Q: What surface does this nanobody cover on its target, the Arabidopsis thaliana BTB/POZ domain-containing protein At4g08455?

Target: MRCISCREEYLPRNAGTCKECYVEAGETEEELKREIDDLKAKVAFLRLSSSLDHGTSSTSRSFTDVVLIASEDNAGSPPIPAHKSVLVSRSPVFKAMLENEMEESLSGTIKISDVSYDALRTFVYYLYTAEACLDEQMACDLLVMSEKYQVKHLKSYCERFLVTKLSPDNSLMTYAFAHQHNAKHVLDAALSQIVENMDKLTKREEYMELVEKDPRLIVEIYEAYLSKQVNTAAGGTSTSKTS

Starting nanobody: EVQLVESGGGLVQPGGSLRLSCAASGFTFSKYAMYWVRQAPGKGLEWVSEISSSGSYTKYPDSVKGRFTISRDNAKNTLYLQMNSLRPEDTAVYYCAAGSYRPFAPDSEYFDYRGQGTLVTVSS

Predicted complex (target, then binder):
């Protein structure tokens, strides 16, 4: 039997990979796993206290000097303690707010409207850890916040998540959201999905609802569709679209 | 980065000979099976030759058997194809390729790596 990788003759033990090729791949995998674990330990060492996950910490041992409040959540949401130095280093908007002796700098309180406590807590956690537990709704909420506070890393993170969740079923709604919030990577991905499934999507009730709500988006979709049909008919040659 | 660079193509008369070379870099050459494939004008890829990682096993289709000889030099990271008794139907772009051979895959996934190719023209 011959190995599918090296084409050397071997006794059949694996489904077409010789023992040497199989073992070498396993050794490479183990080296990568060890490197990942080492990087995780370095990140854990650099991470700030997990006490910032508790919005009601009453101790001063964390040296927090500002609180954030989800003011529209009126459910008595606990304040989220934070460090001005972290907020300033992650967001030009917080930098301007906290360094220029504005009301928030003097009071030590930042009130944020139109956000749930869970979204605000997840946003602050991301500023400390670069991690967030996302679902589709949380990714949308955090994308809006990342734009407002100019946290580019978080915006990119949310965009990548929304692209991975893209399907024909949600492409129209995702396109409208991305258009509204200037989420270019999501916008481009959703538009491509729509154009590839145009014959199915134009028959859906969501399509008719979009025609009524914002016909400019429909014009943009049709212009992209017509442009693709002209290019396909004229050339038939794909071009690389690298950033 | 994996690179496969073919050379030695050109114009030759029927019955003539050419020797193609392929310089490999960016991977452990001695651990990979190597291949020559060709594409005649307006046609798909055709497998031309196979050599195992040590060079102990070679294989040819009937169309070139006895005329073409694949060889490798693992010390120089170089693959060769000696082509004798060339015919007009051997006119094609010849590619050096490495990795798993997938004869039913699309041309872009036929091998793990493929070079840019070198043109061989057999005509009087």
């Amino acid at each position: 039997m011959r190995c599918i990788s090296c084409r050397e003759e071997y006794l059949p033990r694996n489904a077409g990979t010789c023992k040497e090729c199989y073992v070498e791949a396993g050794e490479t995998e183990e080296e990568l796993k060890r490197e990942i674990d080492d990087l995780k330990a370095k990140v854990a060492f650099l991470r700030l206290s997990s006490s910032l996950d508790h919005g009601t910490s009453s101790t001063s041992r964390s040296f927090t000097d500002v609180v954030l409040i989800a003011s529209e959540d009126n459910a008595g949401s606990p304040p989220i303690p934070a460090h001005k130095s972290v907020l300033v280093s992650r967001s030009p908007v917080f930098k301007a707010m906290l360094e220029n002796e504005m009301e928030e700098s003097l009071s030590g309180t930042i009130k944020i409207s139109d956000v749930s406590y869970d979204a605000l807590r997840t946003f602050v956690y991301y500023l400390y850890t670069a991690e967030a537990c996302l679902d589709e709704q949380m990714a949308c909420d955090l994308l809006v916040m990342s734009e407002k506070y100019q946290v580019k890393h978080l915006k990119s993170y949310c965009e990548r998540f929304l692209v991975t969740k893209l399907s024909p079923d949600n492409s129209l709604m995702t396109y409208a959201f991305a258009h509204q919030h200037n989420a270019k990577h999501v916008l481009d991905a959703a538009l491509s999905q729509i154009v590839e499934n145009m014959d199915k999507l134009t028959k859906r009730e969501e399509y008719m609802e979009l025609v009524e709500k914002d016909p400019r988006l429909i014009v943009e979709i049709y212009e992209a569709y017509l442009s693709k049909q002209v290019n396909t008919a004229a050339g038939g040659t794909s071009t690389s679209k690298t950033s | 980065e994996v690179q496969l660079v073919e050379s030695g193509g050109g114009l030759v008369q029927p019955g003539g000979s050419l020797r193609l070379s392929c310089a490999a870099s960016g991977f452990t050459f001695s651990k990979y099976a190597m291949y020559w494939v060709r594409q005649a004008p307006g046609k798909g890829l055709e497998w031309v030759s196979e050599i195992s990682s040590s060079g102990s096993y070679t294989k040819y289709p009937d169309s070139v058997k006895g005329r073409f000889t694949i060889s490798r030099d693992n010390a120089k990271n170089t693959l060769y194809l000696q082509m004798n008794s060339l015919r007009p139907e051997d006119t094609a772009v010849y590619y050096c390729a490495a990795g798993s051979y997938r004869p039913f895959a699309p041309d872009s996934e036929y091998f793990d790596y493929r070079g840019q190719g070198t043109l061989v023209t057999v005509s009087s």

A: It is a mostly helical surface that mixes hydrophobic, polar and charged side chains. All structures and binding effects here are computed, not measured. Numbering runs sequentially along each chain, without an antibody scheme.

Q: What does F27R+D107T do in the first trial?

A: It ranks far better than the start and becomes the current lead. The starting nanobody cannot be placed reliably on the target, whereas this one can. Neither Arg27 in its CDR1 loop nor Thr107 in CDR3 makes a lasting contact, so contacts don't explain the gain.

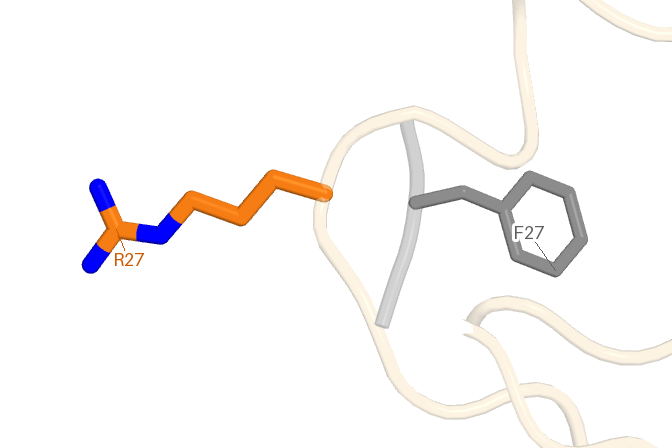
The F27R swap, old side chain gray and new orange, with no target residue (otherwise blue) near enough to draw. Dashes in these pictures mark polar contacts in a single prediction; the discussion ignores those that don't recur across predictions.

Q: And R27F+S56R?

A: The pair is predicted to be neutral and is not kept. Binder position 27 stays out of contact, while Arg56 in CDR2 only grazes target Val211 and Glu212. Arg27 therefore looks dispensable.

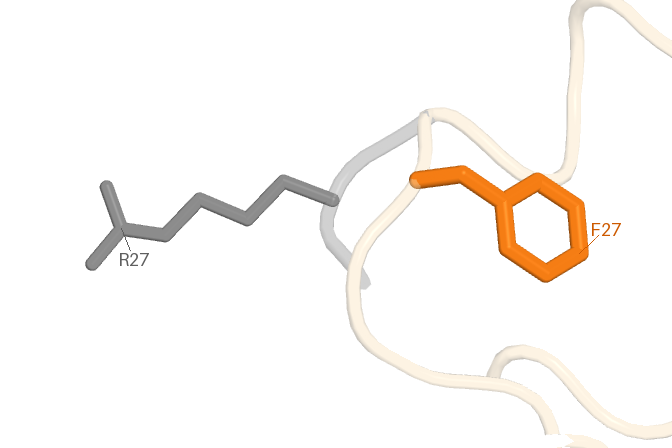
The R27F swap, with no target residue in range.

Q: How does P103F fare?

A: It ranks far worse, with no reliable placement. In the current lead, Pro103 of CDR3 nestles against target Cys140, Met173, Thr174 and Phe177. Phenylalanine is hydrophobic too, so the patch probably needs proline's compact size or the loop shape it enforces.

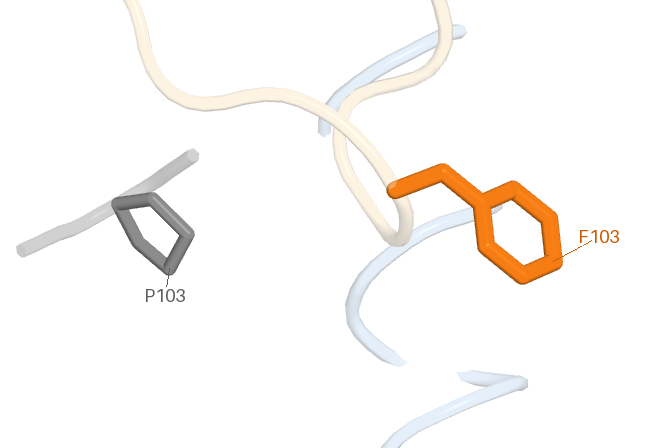
The P103F swap, with no target residue close enough to show.

Q: What about F104K+Y113W?

A: Binding is predicted to be far weaker, and the pose becomes uncertain. Binder Phe104 normally lies against target Glu136, Leu162, Lys165 and Asn170, and binder Tyr113 against target Lys148. Trading an aromatic ring for a positive charge beside Lys165 could be costly, though the bulkier tryptophan may also contribute.

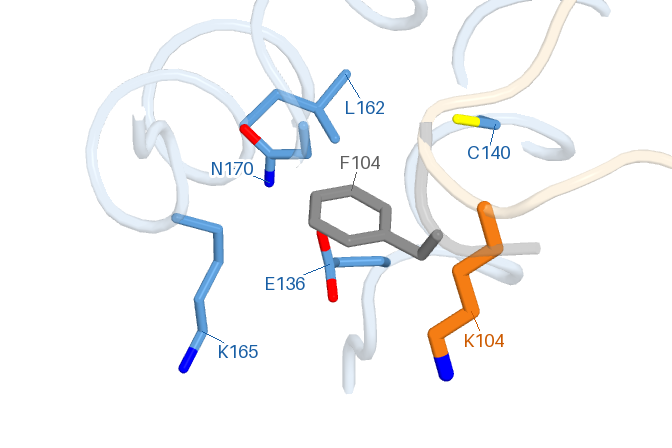
The F104K swap, with target Glu136, Cys140, Leu162, Lys165 and Asn170.

Q: What comes of R27F+S108R?

A: It ranks better, and both swaps enter the current lead. Binder position 27 still makes no contact. Arg108, unlike the serine it replaces, approaches target Lys213, where like charges should repel. Elsewhere, binder Val2 takes over from Tyr113 against target Lys148. None of this clearly accounts for the improvement.

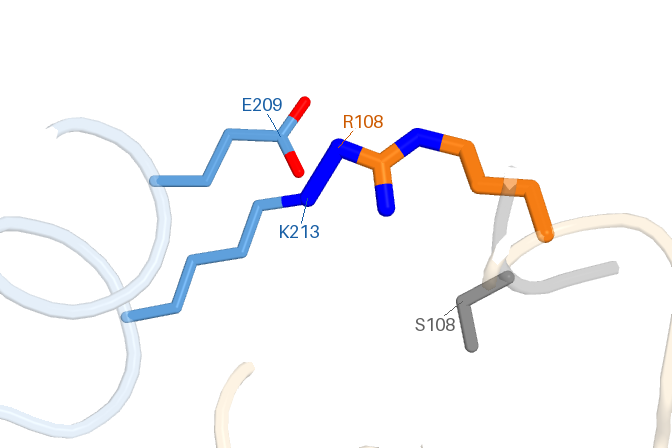
The S108R swap, with target Glu209 and Lys213.

Q: How about G99S+R108K+E109Q?

A: The ranking hardly moves, so the current lead stands. Binder Gly99 hydrogen-bonds through its backbone to target Gln180, which Ser99 merely brushes, but binder Lys31 gains a backbone bond there, perhaps compensating. Lys108 leaves target Lys213 and skims target Asp73, while binder position 109 stays out of contact.

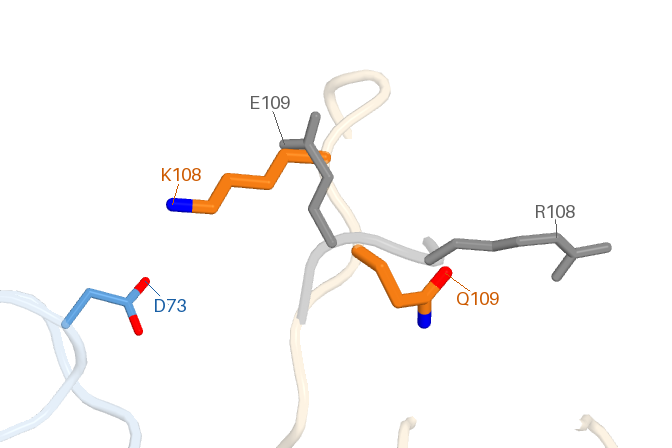
The R108K+E109Q swaps, with target Asp73.

Q: What happens with E50Y+Y57K+P103T+D112L?

A: This set is predicted to be strongly deleterious, leaving no dependable pose. In the current lead, Glu50 forms a salt bridge with target Lys213, and Tyr57 rests on target Glu212 and Lys213. Pro103 occupies the hydrophobic patch, and Asp112 meets target Val144 and hydrogen-bonds to His181. These contacts all change together, so no single swap can be blamed.

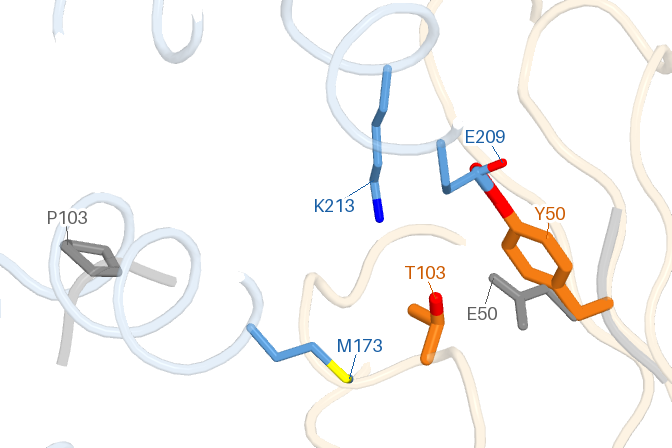
The P103T+E50Y swaps, with target Met173, Glu209 and Lys213.

Q: And A98R+G99D+R108K?

A: It ranks worse and is dropped, despite new salt bridges from binder Asp99 to target Lys213 and from binder Lys108 to target Glu209. Arg98, like the alanine before it, makes no steady contact. Binder Val2, Tyr57 and Asp112 lose their hold on target Lys148, Lys213 and Val144 respectively, and position 99 loses its bond to target Gln180. The new charge pairs seem to come at the expense of the wider fit.

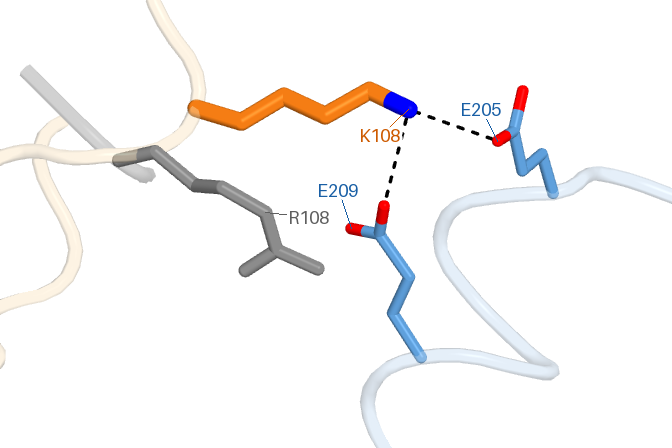
The R108K swap, with target Glu205 and Glu209.

Q: Where does A33S+A105S+R108K+E109Q land?

A: It ranks slightly better and becomes the current lead. Binder positions 33 and 109 stay off the target, and Ser105 grazes target Gln137 just as alanine does. Lys108 avoids the arginine's close approach to target Lys213, and binder Tyr101 gains contact with target Asp214. Less repulsion might help, but R108K also appears in neutral and deleterious sets, so the cause remains open.

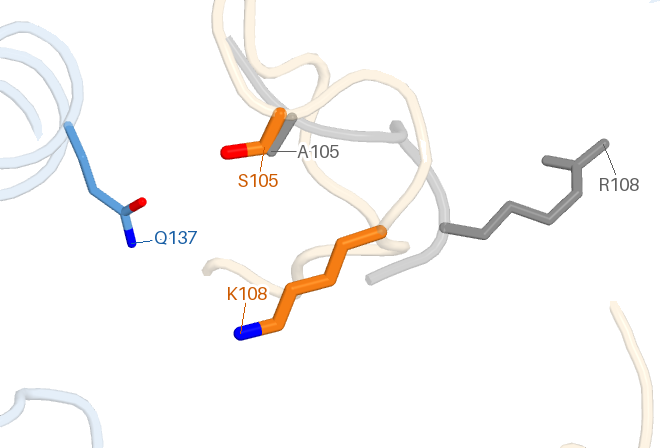
The R108K+A105S swaps, with target Gln137.

Q: What is the effect of T28Y+S33A+S53Q?

A: This design is predicted to bind more tightly and takes over as the current lead. Binder Tyr28 reaches target Asn182, which threonine does not steadily touch. Gln53 keeps serine's hydrogen bond to target Asp214 and also lies against that residue. Binder position 33 returns to alanine, still without contact. Longer side chains plausibly extend the interface, although their effects are not separated.

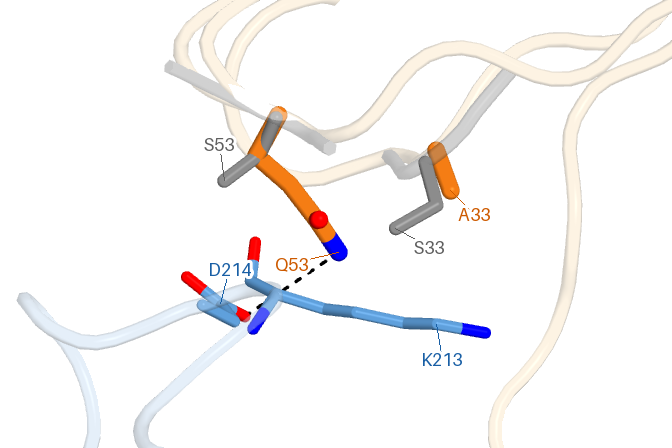
The S53Q+S33A swaps, with target Lys213 and Asp214.

Q: How does Y28H+S54D+A98T compare?

A: It ranks about the same and is not adopted. Binder His28 loses the contact with target Asn182, and binder positions 54 and 98 make none before or after. Binder Tyr110 loses its hydrogen bond to target Gln137, while Tyr113 picks up target Val144.

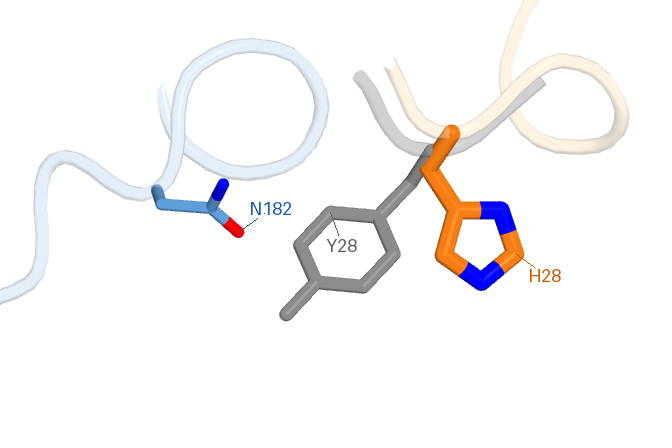
The Y28H swap, with target Asn182.

Q: And Y28T+S54D+Y110W?

A: The predicted effect is neutral, leaving the current lead in place. Binder Thr28 only brushes target Asn182. Trp110 gives up tyrosine's hydrogen bond and packing with target Gln137 for a faint touch on Asp141. Neither tyrosine appears essential, though binder Tyr113 again gains target Val144 and may offset the losses.

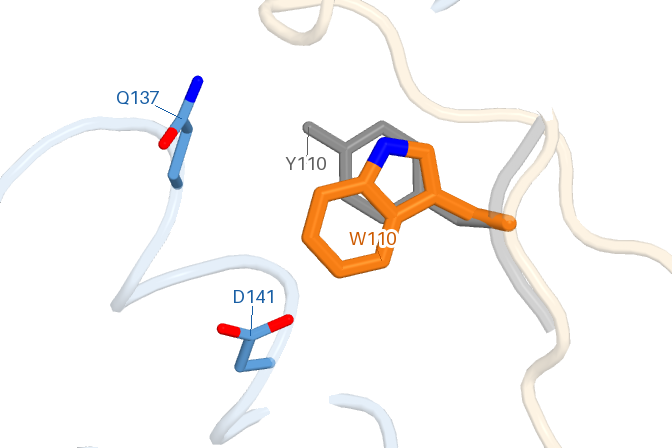
The Y110W swap, with target Gln137 and Asp141.

Q: What does Y28H+S54D+K59R do?

A: It is predicted to bind about as tightly and is not carried forward. Binder His28 and Lys31 both lose target Asn182, and Asp54 stays clear of the target. Binder Arg59, unlike the lysine it replaces, comes near the positive target Lys213. These changes look unfavorable, so the contacts don't explain the unchanged ranking.

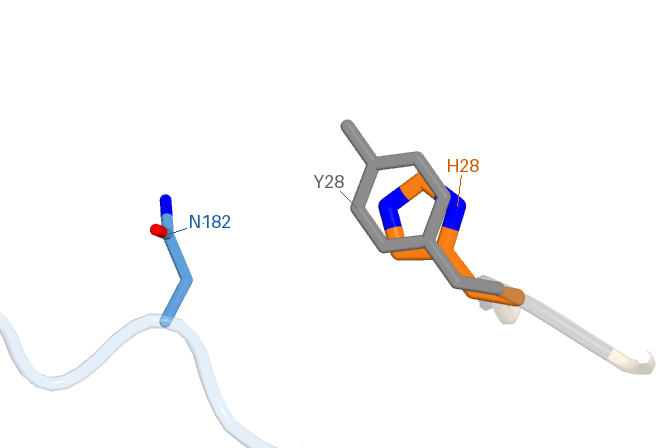
The Y28H swap in this combination, with target Asn182.

Q: And G26R?

A: It ranks level with the current lead, which stays. Neither glycine nor arginine at this CDR1 position steadily touches the target. Elsewhere, binder Ser30 gains a backbone hydrogen bond to target Arg216, while Tyr101 loses packing against target Met173 and Asp214, possibly an even trade.

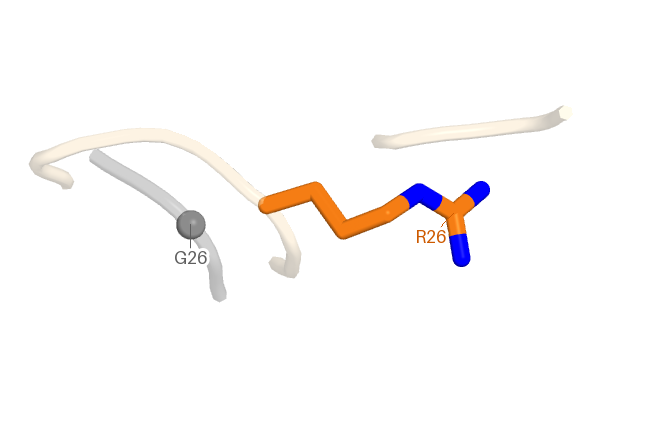
The G26R swap, with no target residue near enough to draw.

Q: Which design is best overall?

A: The one from the T28Y+S33A+S53Q trial. It carries T28Y+S53Q+A105S+D107T+S108K+E109Q relative to the start and ranks far better, with moderate confidence in its predicted interface.

Its sequence is: EVQLVESGGGLVQPGGSLRLSCAASGFYFSKYAMYWVRQAPGKGLEWVSEISQSGSYTKYPDSVKGRFTISRDNAKNTLYLQMNSLRPEDTAVYYCAAGSYRPFSPTKQYFDYRGQGTLVTVSS

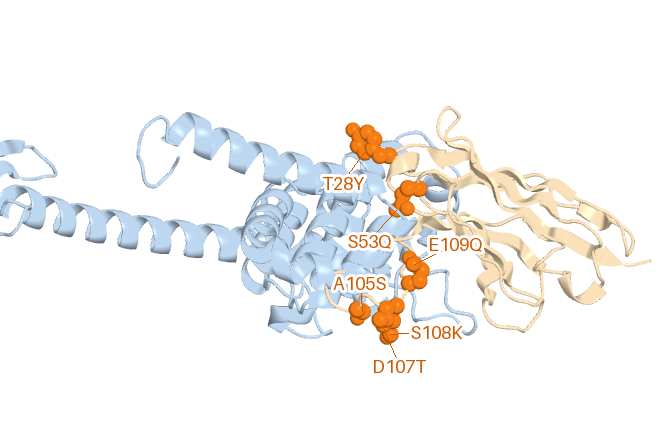
The whole final complex, target pale blue and binder pale orange, with side chains that differ from the start as orange spheres.

Q: So what does this target want from a binder?

A: The predictions favor a CDR3 that covers the hydrophobic patch with rings. Binder Tyr101 and compact Pro103 lie against target Met173 and Phe177, and aromatic Phe104 against Leu162 and Lys165. Between them, positive Arg102 pairs with target Asp141. Of these, only Pro103 is tested alone, and the case for Tyr101 and Arg102 rests on modelled contacts.

Around that core, the predictions favor acidic Glu50 and aromatic Tyr57 at target Lys213, and hydrogen bonds from Gln53 to target Asp214, from the Gly99 backbone to target Gln180, and from Asp112 to target His181. Binder positions 26, 28, 54 and 110 tolerate the swaps tried. Thr107 is present in every improved design, though its role is unexplained.

The predictions disfavor a bulky ring at binder position 103, combinations that replace Phe104 or several established contacts, and new salt bridges that come with a loss of existing packing.